The target is a thioesterase from Hydrocarboniphaga effusa: MLSLVAEARSRYFASLGYDEDAVEGLATTITDVLWLYKAEAFHGDVLSVEMVADDYNKYGFDLLYRMTRKSDGREIGRGKHGIVFIDLQQRKVARVPPQFRVKADALGN

The starting design is an 85-residue minibinder: RFTFERPLEDGESPLDPVREAAARLRELLARGVLSEAQRARMEEALDLYDRARRDERVVVRPFDYPRESDGYEEELDRFVRALLQ

The site spans two strand edges and the surfaces beside them. The binder's first strand pairs with the target between Gly44 and Met51, and its second between Thr31 and Tyr37. Its first helix lies against target Val5, Trp35 and His81, while its third covers a patch around Tyr59, Ile86 and Val93.

All structures and binding effects here come from computation, not experiment. Each round edits the incumbent, the best design so far, and is judged against it.

Round 1: what do D16V and E20T do in the binder's first helix?

Prediction: the modelled interface deteriorates. Asp16 hydrogen-bonds to target Tyr37, and Glu20 rests on target Ala6 while forming a salt bridge with Arg9. Both replacements lose their charge and are branched near the backbone, which tends to suit helices poorly. That may explain the loss, but the variant has no reliable pose in which to check. The starting design stays.

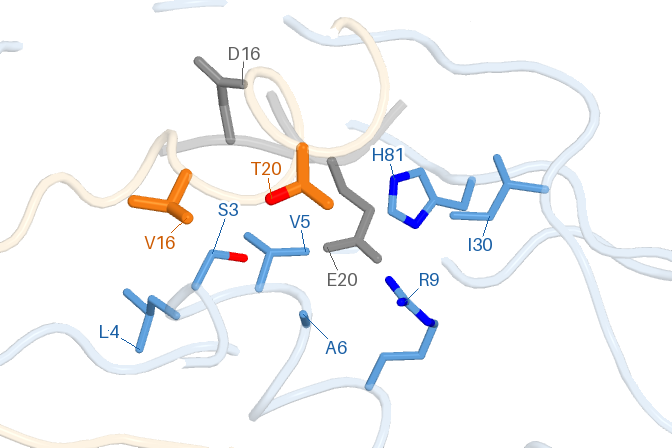
D16V and E20T laid onto the earlier pose near target Ala6 and Arg9, with old side chains gray, new ones orange and target residues blue. Each close-up shows one of several predicted models, with close polar atoms joined by dashes; the discussion ignores those that don't recur across predictions.

Round 2: how does the binder take F4L in its first strand and D55F in a loop?

Prediction: binding is about unchanged, and neither edit is kept. Leu4 retains the phenylalanine's contacts with target Glu7, Ala8 and Arg11 and its backbone bond to Val49, losing only the target's Leu4. Binder position 55 just grazes target Tyr37 either way, so the new ring finds little to do.

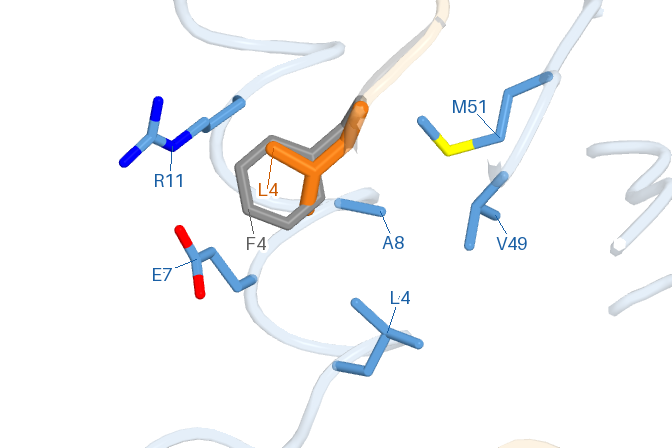
F4L beside target Leu4, Glu7, Ala8 and Arg11.

Round 3: what comes of P17F in the first helix with V59A in the second strand?

Prediction: the modelled interface improves, and this becomes the incumbent. Phe17 gives up the proline's backbone hydrogen bond to target His81 but still packs against Val5, Trp35 and His81, and now reaches Val33. Ala59 largely lets go of target Leu34, while binder Pro14 and Leu15 pick up target Met67 and Trp35, respectively. Better filling of a hydrophobic hollow is the likely reason, though the edits are not tested separately.

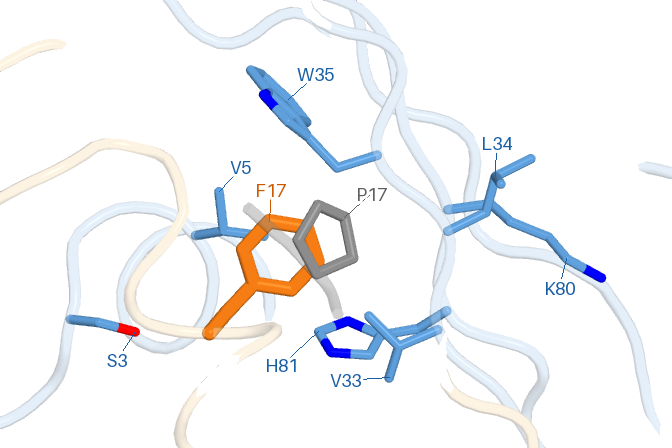
P17F among target Val5, Val33, Trp35 and His81, with the old binder laid onto the new pose.

Round 4: what about Y72F and E73Q in the third helix?

Prediction: the pair is harmless but brings no gain, so it is dropped. Tyr72 hydrogen-bonds to target Asn57 and leans on Tyr59, whereas Phe72, lacking the hydroxyl, holds no lasting contact. Gln73 preserves the glutamate's hydrogen bond to target Tyr59 and adds packing on Val93. That bond apparently needs no charge.

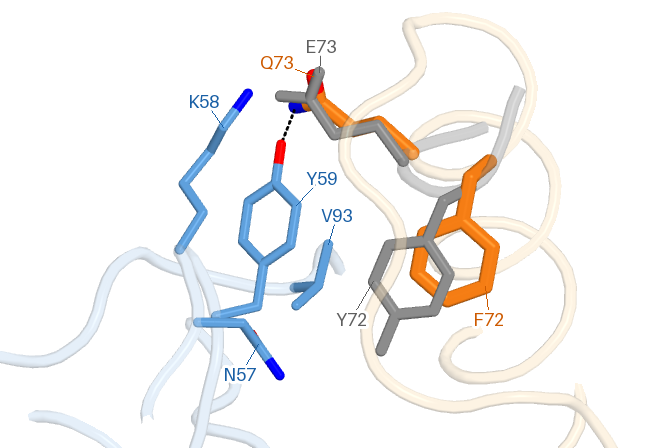
Y72F and E73Q near target Asn57, Tyr59 and Val93.

Round 5: does P7A change anything in the first strand?

Prediction: binding stays about level, and the proline remains. Pro7 sits against target Gly44, while the smaller Ala7 only skims Gly44, Asp45 and Val46. The ring seems to contribute little.

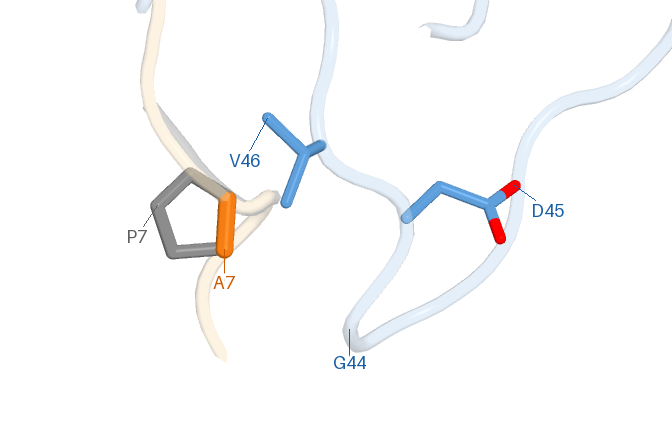
P7A next to target Gly44, Asp45 and Val46.

Round 6: how do L8I in the first strand and F17W in the first helix fare?

Prediction: the variant binds more weakly in the model and is set aside. Ile8 keeps the leucine's backbone bonds and its packing on target Ala41 and Leu47, adding Phe42 and His43. Trp17 keeps the phenylalanine's partners and adds target Gly79. Farther away, binder Phe2 loses target Leu107 and binder Thr3 loses Glu50. The larger ring or the shifted branch may nudge the fit, so touching more residues is no guarantee of a gain.

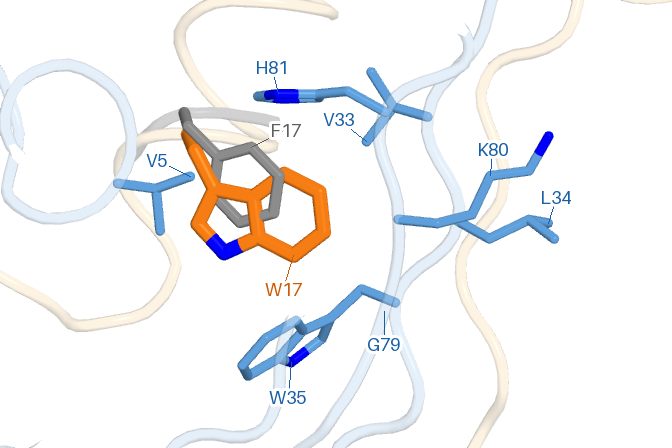
F17W among target Val5, Val33, Trp35, Gly79 and His81.

Round 7: what follows from R6T in the first strand and F79V in the third helix?

Prediction: a large loss, so the incumbent stands. Arg6 forms a salt bridge with target Glu7, hydrogen-bonds to the backbone of Leu2 and packs on Leu4. Binder Phe79 covers target Thr31. The shorter replacements probably cannot do those jobs, but no trustworthy pose emerges, and either edit could be responsible.

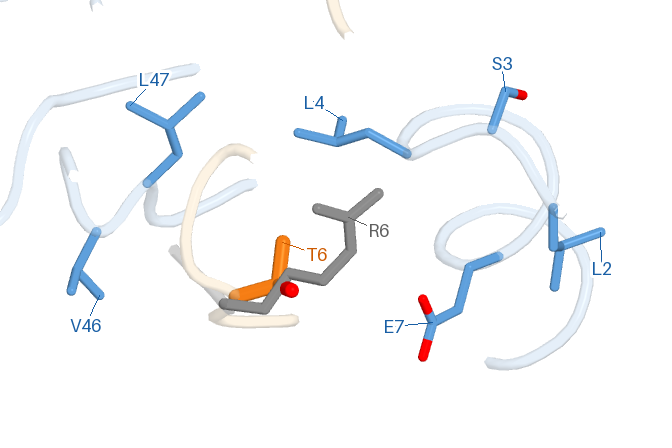
R6T near target Leu2, Leu4, Glu7 and Leu47.

Round 8: what does D77N do on its own in the third helix?

Prediction: binding is improved in the model, and the edit is carried forward. Like the aspartate, Asn77 hydrogen-bonds to the backbone of target Val93, and it also packs against Lys92. An amide can donate as well as accept hydrogen bonds and costs less to bury than a carboxylate. That may be why it suits this spot, even beside a lysine.

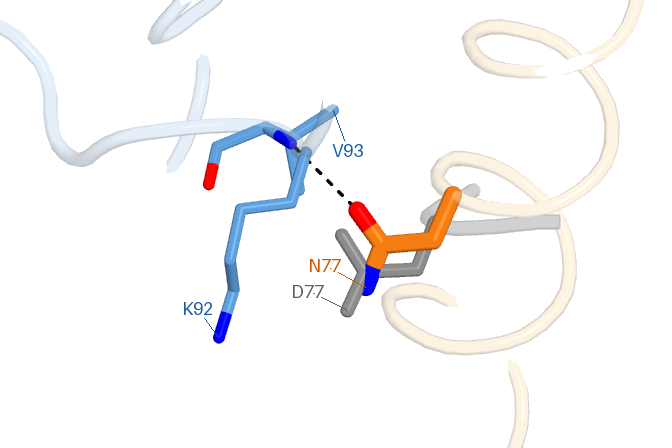
D77N beside target Lys92 and Val93.

Round 9: how about T3R in the first strand with D64L in a loop?

Prediction: binding is essentially unchanged, and the pair is not adopted. Thr3 packs on target Glu50, and Arg3 adds a salt bridge to it. However, binder Arg1 stops packing on that same glutamate, which suggests a trade between neighbours. Binder position 64 has no stable hold on the target before or after.

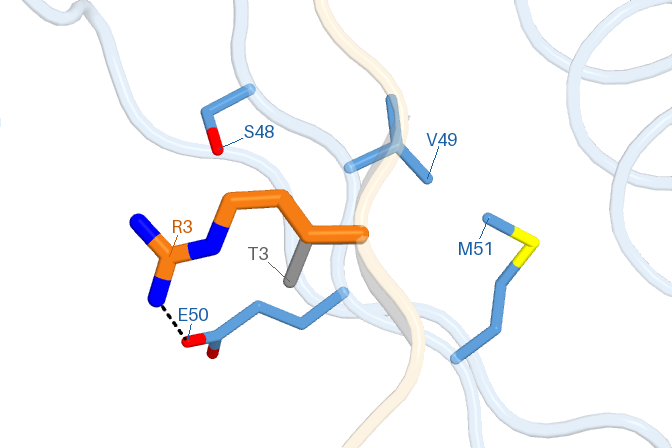
T3R near target Ser48 and Glu50.

Round 10: what happens with E9K in a loop and V60I in the second strand?

Prediction: a gain, giving a new incumbent. Ile60 retains the valine's backbone bond to target Val33 and, being one carbon larger, now packs against it too. Glu9 only brushes target His43, and Lys9 is similarly loose near Met1, Leu2 and His43. Binder Pro14 also gains target Trp35. The isoleucine offers the clearer explanation, though the charge reversal may contribute.

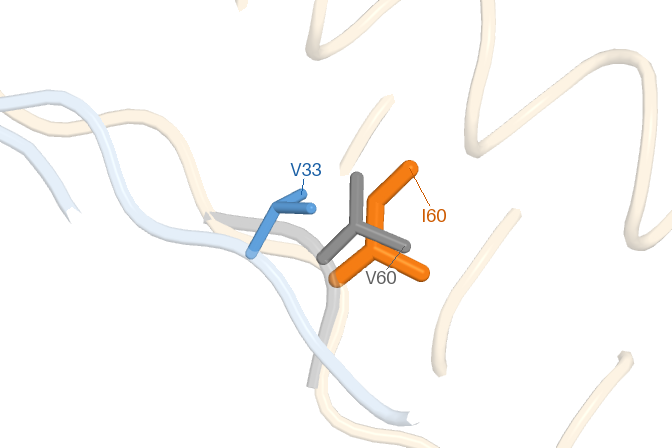
V60I beside target Val33.

Round 11: where do F4Y in the first strand and E12A in the following loop lead?

Prediction: the design is expected to bind more tightly, and both edits stay. Tyr4 keeps the ring's packing on target Leu4, Glu7, Ala8 and Arg11, and its hydroxyl adds a hydrogen bond to Glu7. Ala12 gives up the glutamate's bond to the backbone of target Leu4. Meanwhile, binder Lys9 forms a salt bridge with target Glu7. Both the added hydroxyl and the removed negative charge plausibly suit this acidic spot.

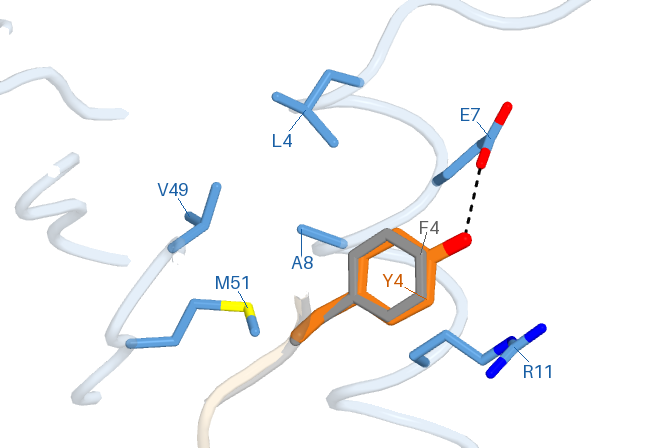
F4Y among target Leu4, Glu7, Ala8 and Arg11.

Round 12: what if T3R is paired with A12E, restoring the loop's glutamate?

Prediction: the pair is harmful in the model and is discarded. Thr3 now only grazes the target, and Arg3 makes a salt bridge with Glu50, but binder Arg1 loses both its bridge and its packing there. Glu12 regains its bond to target Leu4. Since T3R appears in a neutral pair in round 9, the returning glutamate is a suspect, although the incumbent has changed since then.

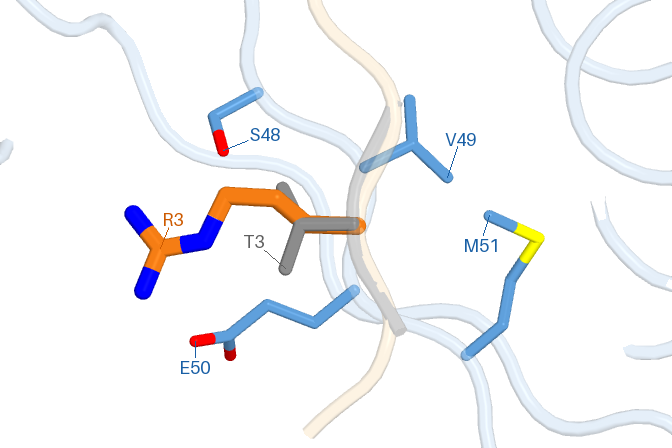
T3R alongside target Ser48, Val49, Glu50 and Met51.

Round 13: how does T3R fare with L15A in the first helix?

Prediction: the modelled interface deteriorates sharply, and the incumbent holds. Unlike the lightly engaged Thr3, binder Leu15 packs on target Trp35, and alanine removes most of that hydrophobic side chain. Lost support for the helix is a reasonable guess, but the variant's pose is too uncertain to show what either new residue does.

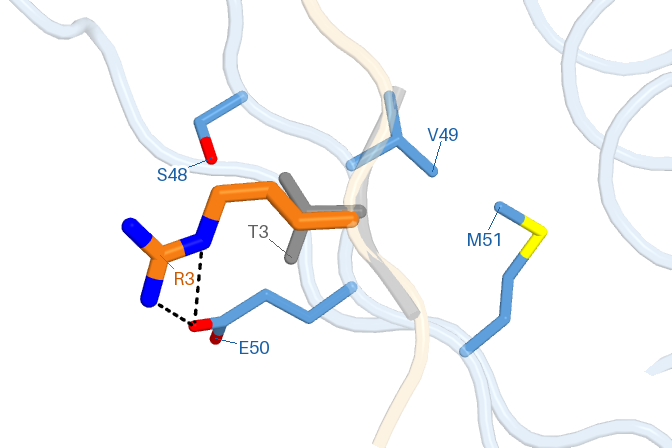
T3R by target Ser48 and Glu50.

Round 14: and T3R with I60L in the second strand?

Prediction: binding is greatly reduced in the model, so both are rejected. Arg3 hydrogen-bonds to target Ser48 and bridges to Glu50, again at the expense of binder Arg1's salt bridge. Leu60 keeps the backbone bond to target Val33 but loses the isoleucine's packing. As valine also lacks that contact, position 60 seems to need isoleucine's particular combination of length and branching.

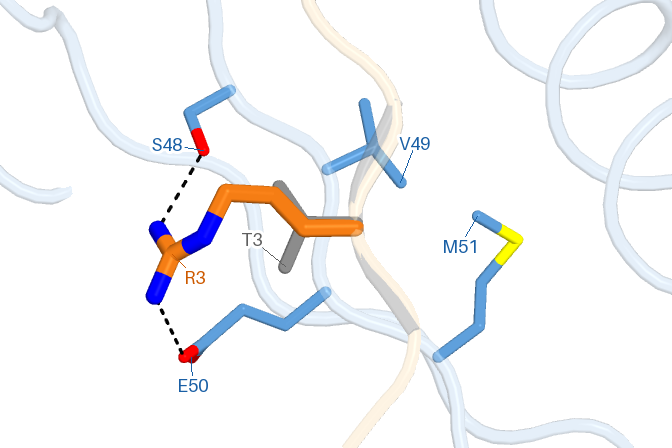
T3R facing target Ser48 and Glu50.

Round 15: what does P62I do in the loop after the second strand?

Prediction: a loss, and Pro62 stays. The proline rests on target Asp32. Ile62 instead packs on target Ile30 and Thr31 and forms a backbone bond with Thr31. Elsewhere, binder Pro7, Asp55 and Arg67 lose their packing on target Gly44, Tyr37 and Asn57, respectively. The local contacts do not explain the result, though proline's rigidity may help set the loop's course.

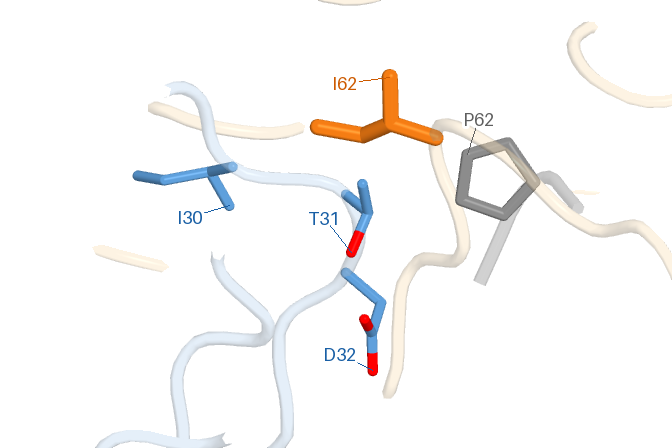
P62I near target Ile30, Thr31 and Asp32.

Round 16: what results from T3R with D10P in the loop after the first strand?

Prediction: the variant is expected to bind far more weakly and is not kept. Arg3 again engages target Ser48 and Glu50 while binder Arg1 loses its bridge. Pro10 packs on target His43 just as the aspartate does, but binder Pro14 and Val18 lose target Trp35 and Val33, respectively. A stiffer loop might shift the start of the helix, though the proline's role is not isolated.

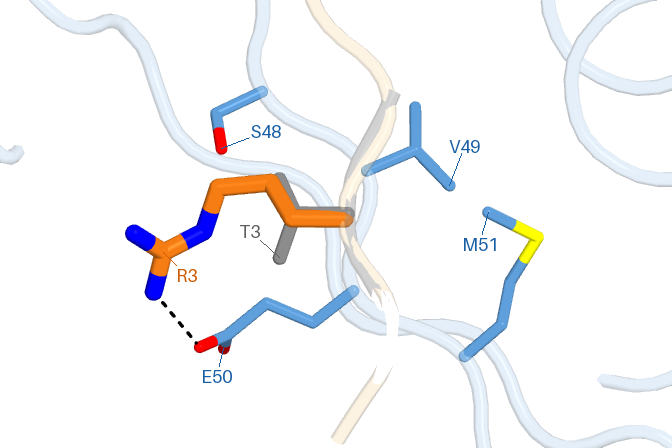
T3R with target Ser48, Glu50 and Met51.

Round 17: how do D10P and I60L behave together?

Prediction: the modelled interface deteriorates, leaving the incumbent in place. Pro10 maintains the contact with target His43, and Leu60 again fails to pack on target Val33. The loss is smaller than when either edit accompanies T3R, which hints that Arg3 adds a cost of its own in this design.

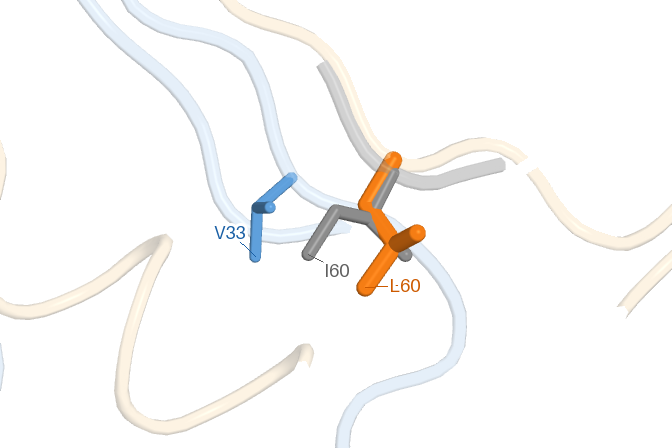
I60L beside target Val33.

Round 18: what is the effect of R67M in a loop and L84N in the third helix?

Prediction: the pair is strongly harmful in the model and is dropped. Met67 still packs on target Asn57 and avoids the arginine's like-charge encounter with Lys80, but it cannot form the salt bridge to Asp62. Leu84 packs on target Leu88 and Arg91, whereas polar Asn84 hardly reaches Leu88. A charged anchor and a hydrophobic one disappear together, and either could matter.

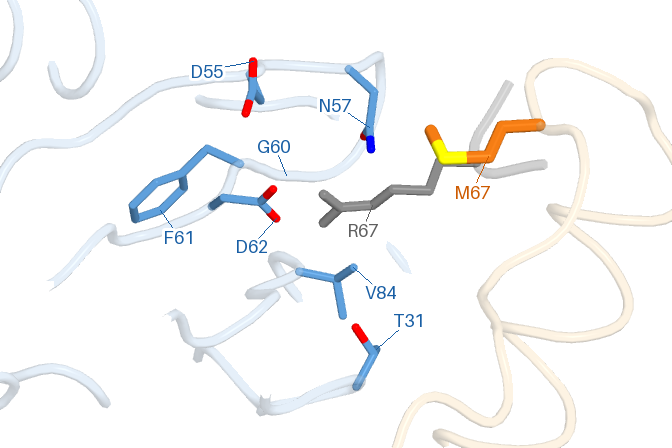
R67M near target Asp55, Asn57 and Asp62.

Round 19: what do E20M in the first helix and R67H in the loop bring?

Prediction: a large loss, and neither edit is adopted. Glu20 hydrogen-bonds to both the side chain and backbone of target Ser3, while Met20 only skims Met1 and Ser3. The shorter, mostly neutral His67 loses the arginine's hold on target Asn57 and Asp62. Both tested replacements of Arg67 break the salt bridge and accompany large predicted losses, which suggests that it matters, although neither is tried alone.

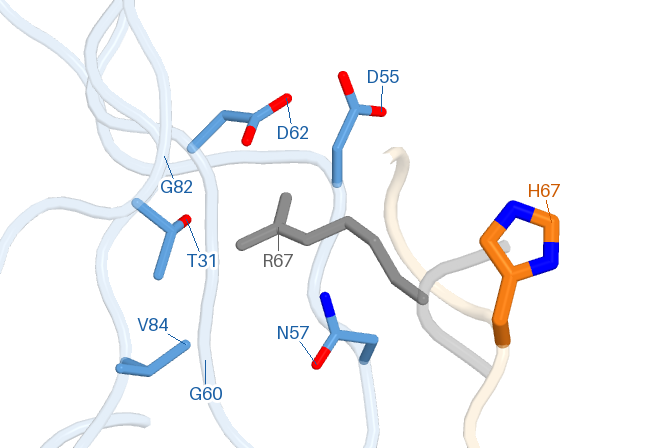
R67H near target Asp55, Asn57 and Asp62.

The best design overall comes from round 11 and carries F4Y, E9K, E12A, P17F, V59A, V60I and D77N. Its modelled interface is confident, and its predicted binding is far better than the starting design's.

Final sequence: RFTYERPLKDGASPLDFVREAAARLRELLARGVLSEAQRARMEEALDLYDRARRDERVAIRPFDYPRESDGYEEELNRFVRALLQ

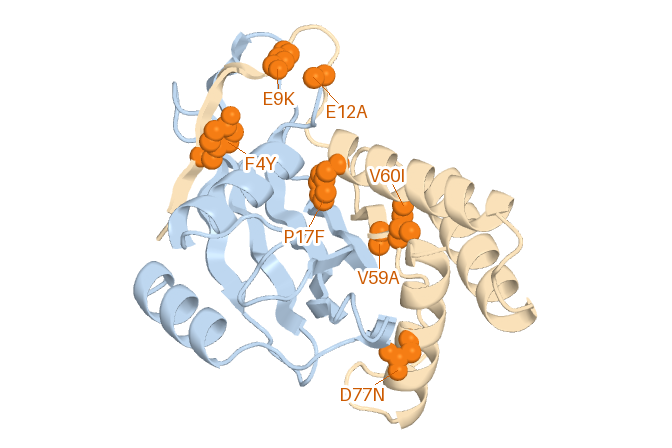
The whole final complex, with the target pale blue, the binder pale orange and side chains that differ from the start as orange spheres.

So what does this target want? The predictions favor a binder that pairs its backbone with both strand edges and fits hydrophobic side chains snugly nearby. That means Phe17 in the hollow formed by target Val5, Val33, Trp35 and His81, Leu15 on target Trp35, and Ile60 on target Val33. Binder Phe2 and Leu8 anchor the first strand, while Leu76, Val80 and Leu84 seat the third helix.

Among polar contacts, the predictions favor Tyr4, Arg6 and Lys9 around target Glu7, with a small neutral residue at binder position 12. They also favor Glu20 at target Ser3, Arg67 at target Asp62, and a neutral amide at position 77 against the backbone of target Val93. Only D77N shows a predicted gain on its own, so the other assignments rest on paired edits and modelled contacts.

The predictions argue against a second arginine competing for target Glu50, tryptophan at 17, leucine at 60, proline at 10, isoleucine in place of Pro62, and trimming the anchors above. Throughout, a new contact is worth judging alongside whatever it displaces.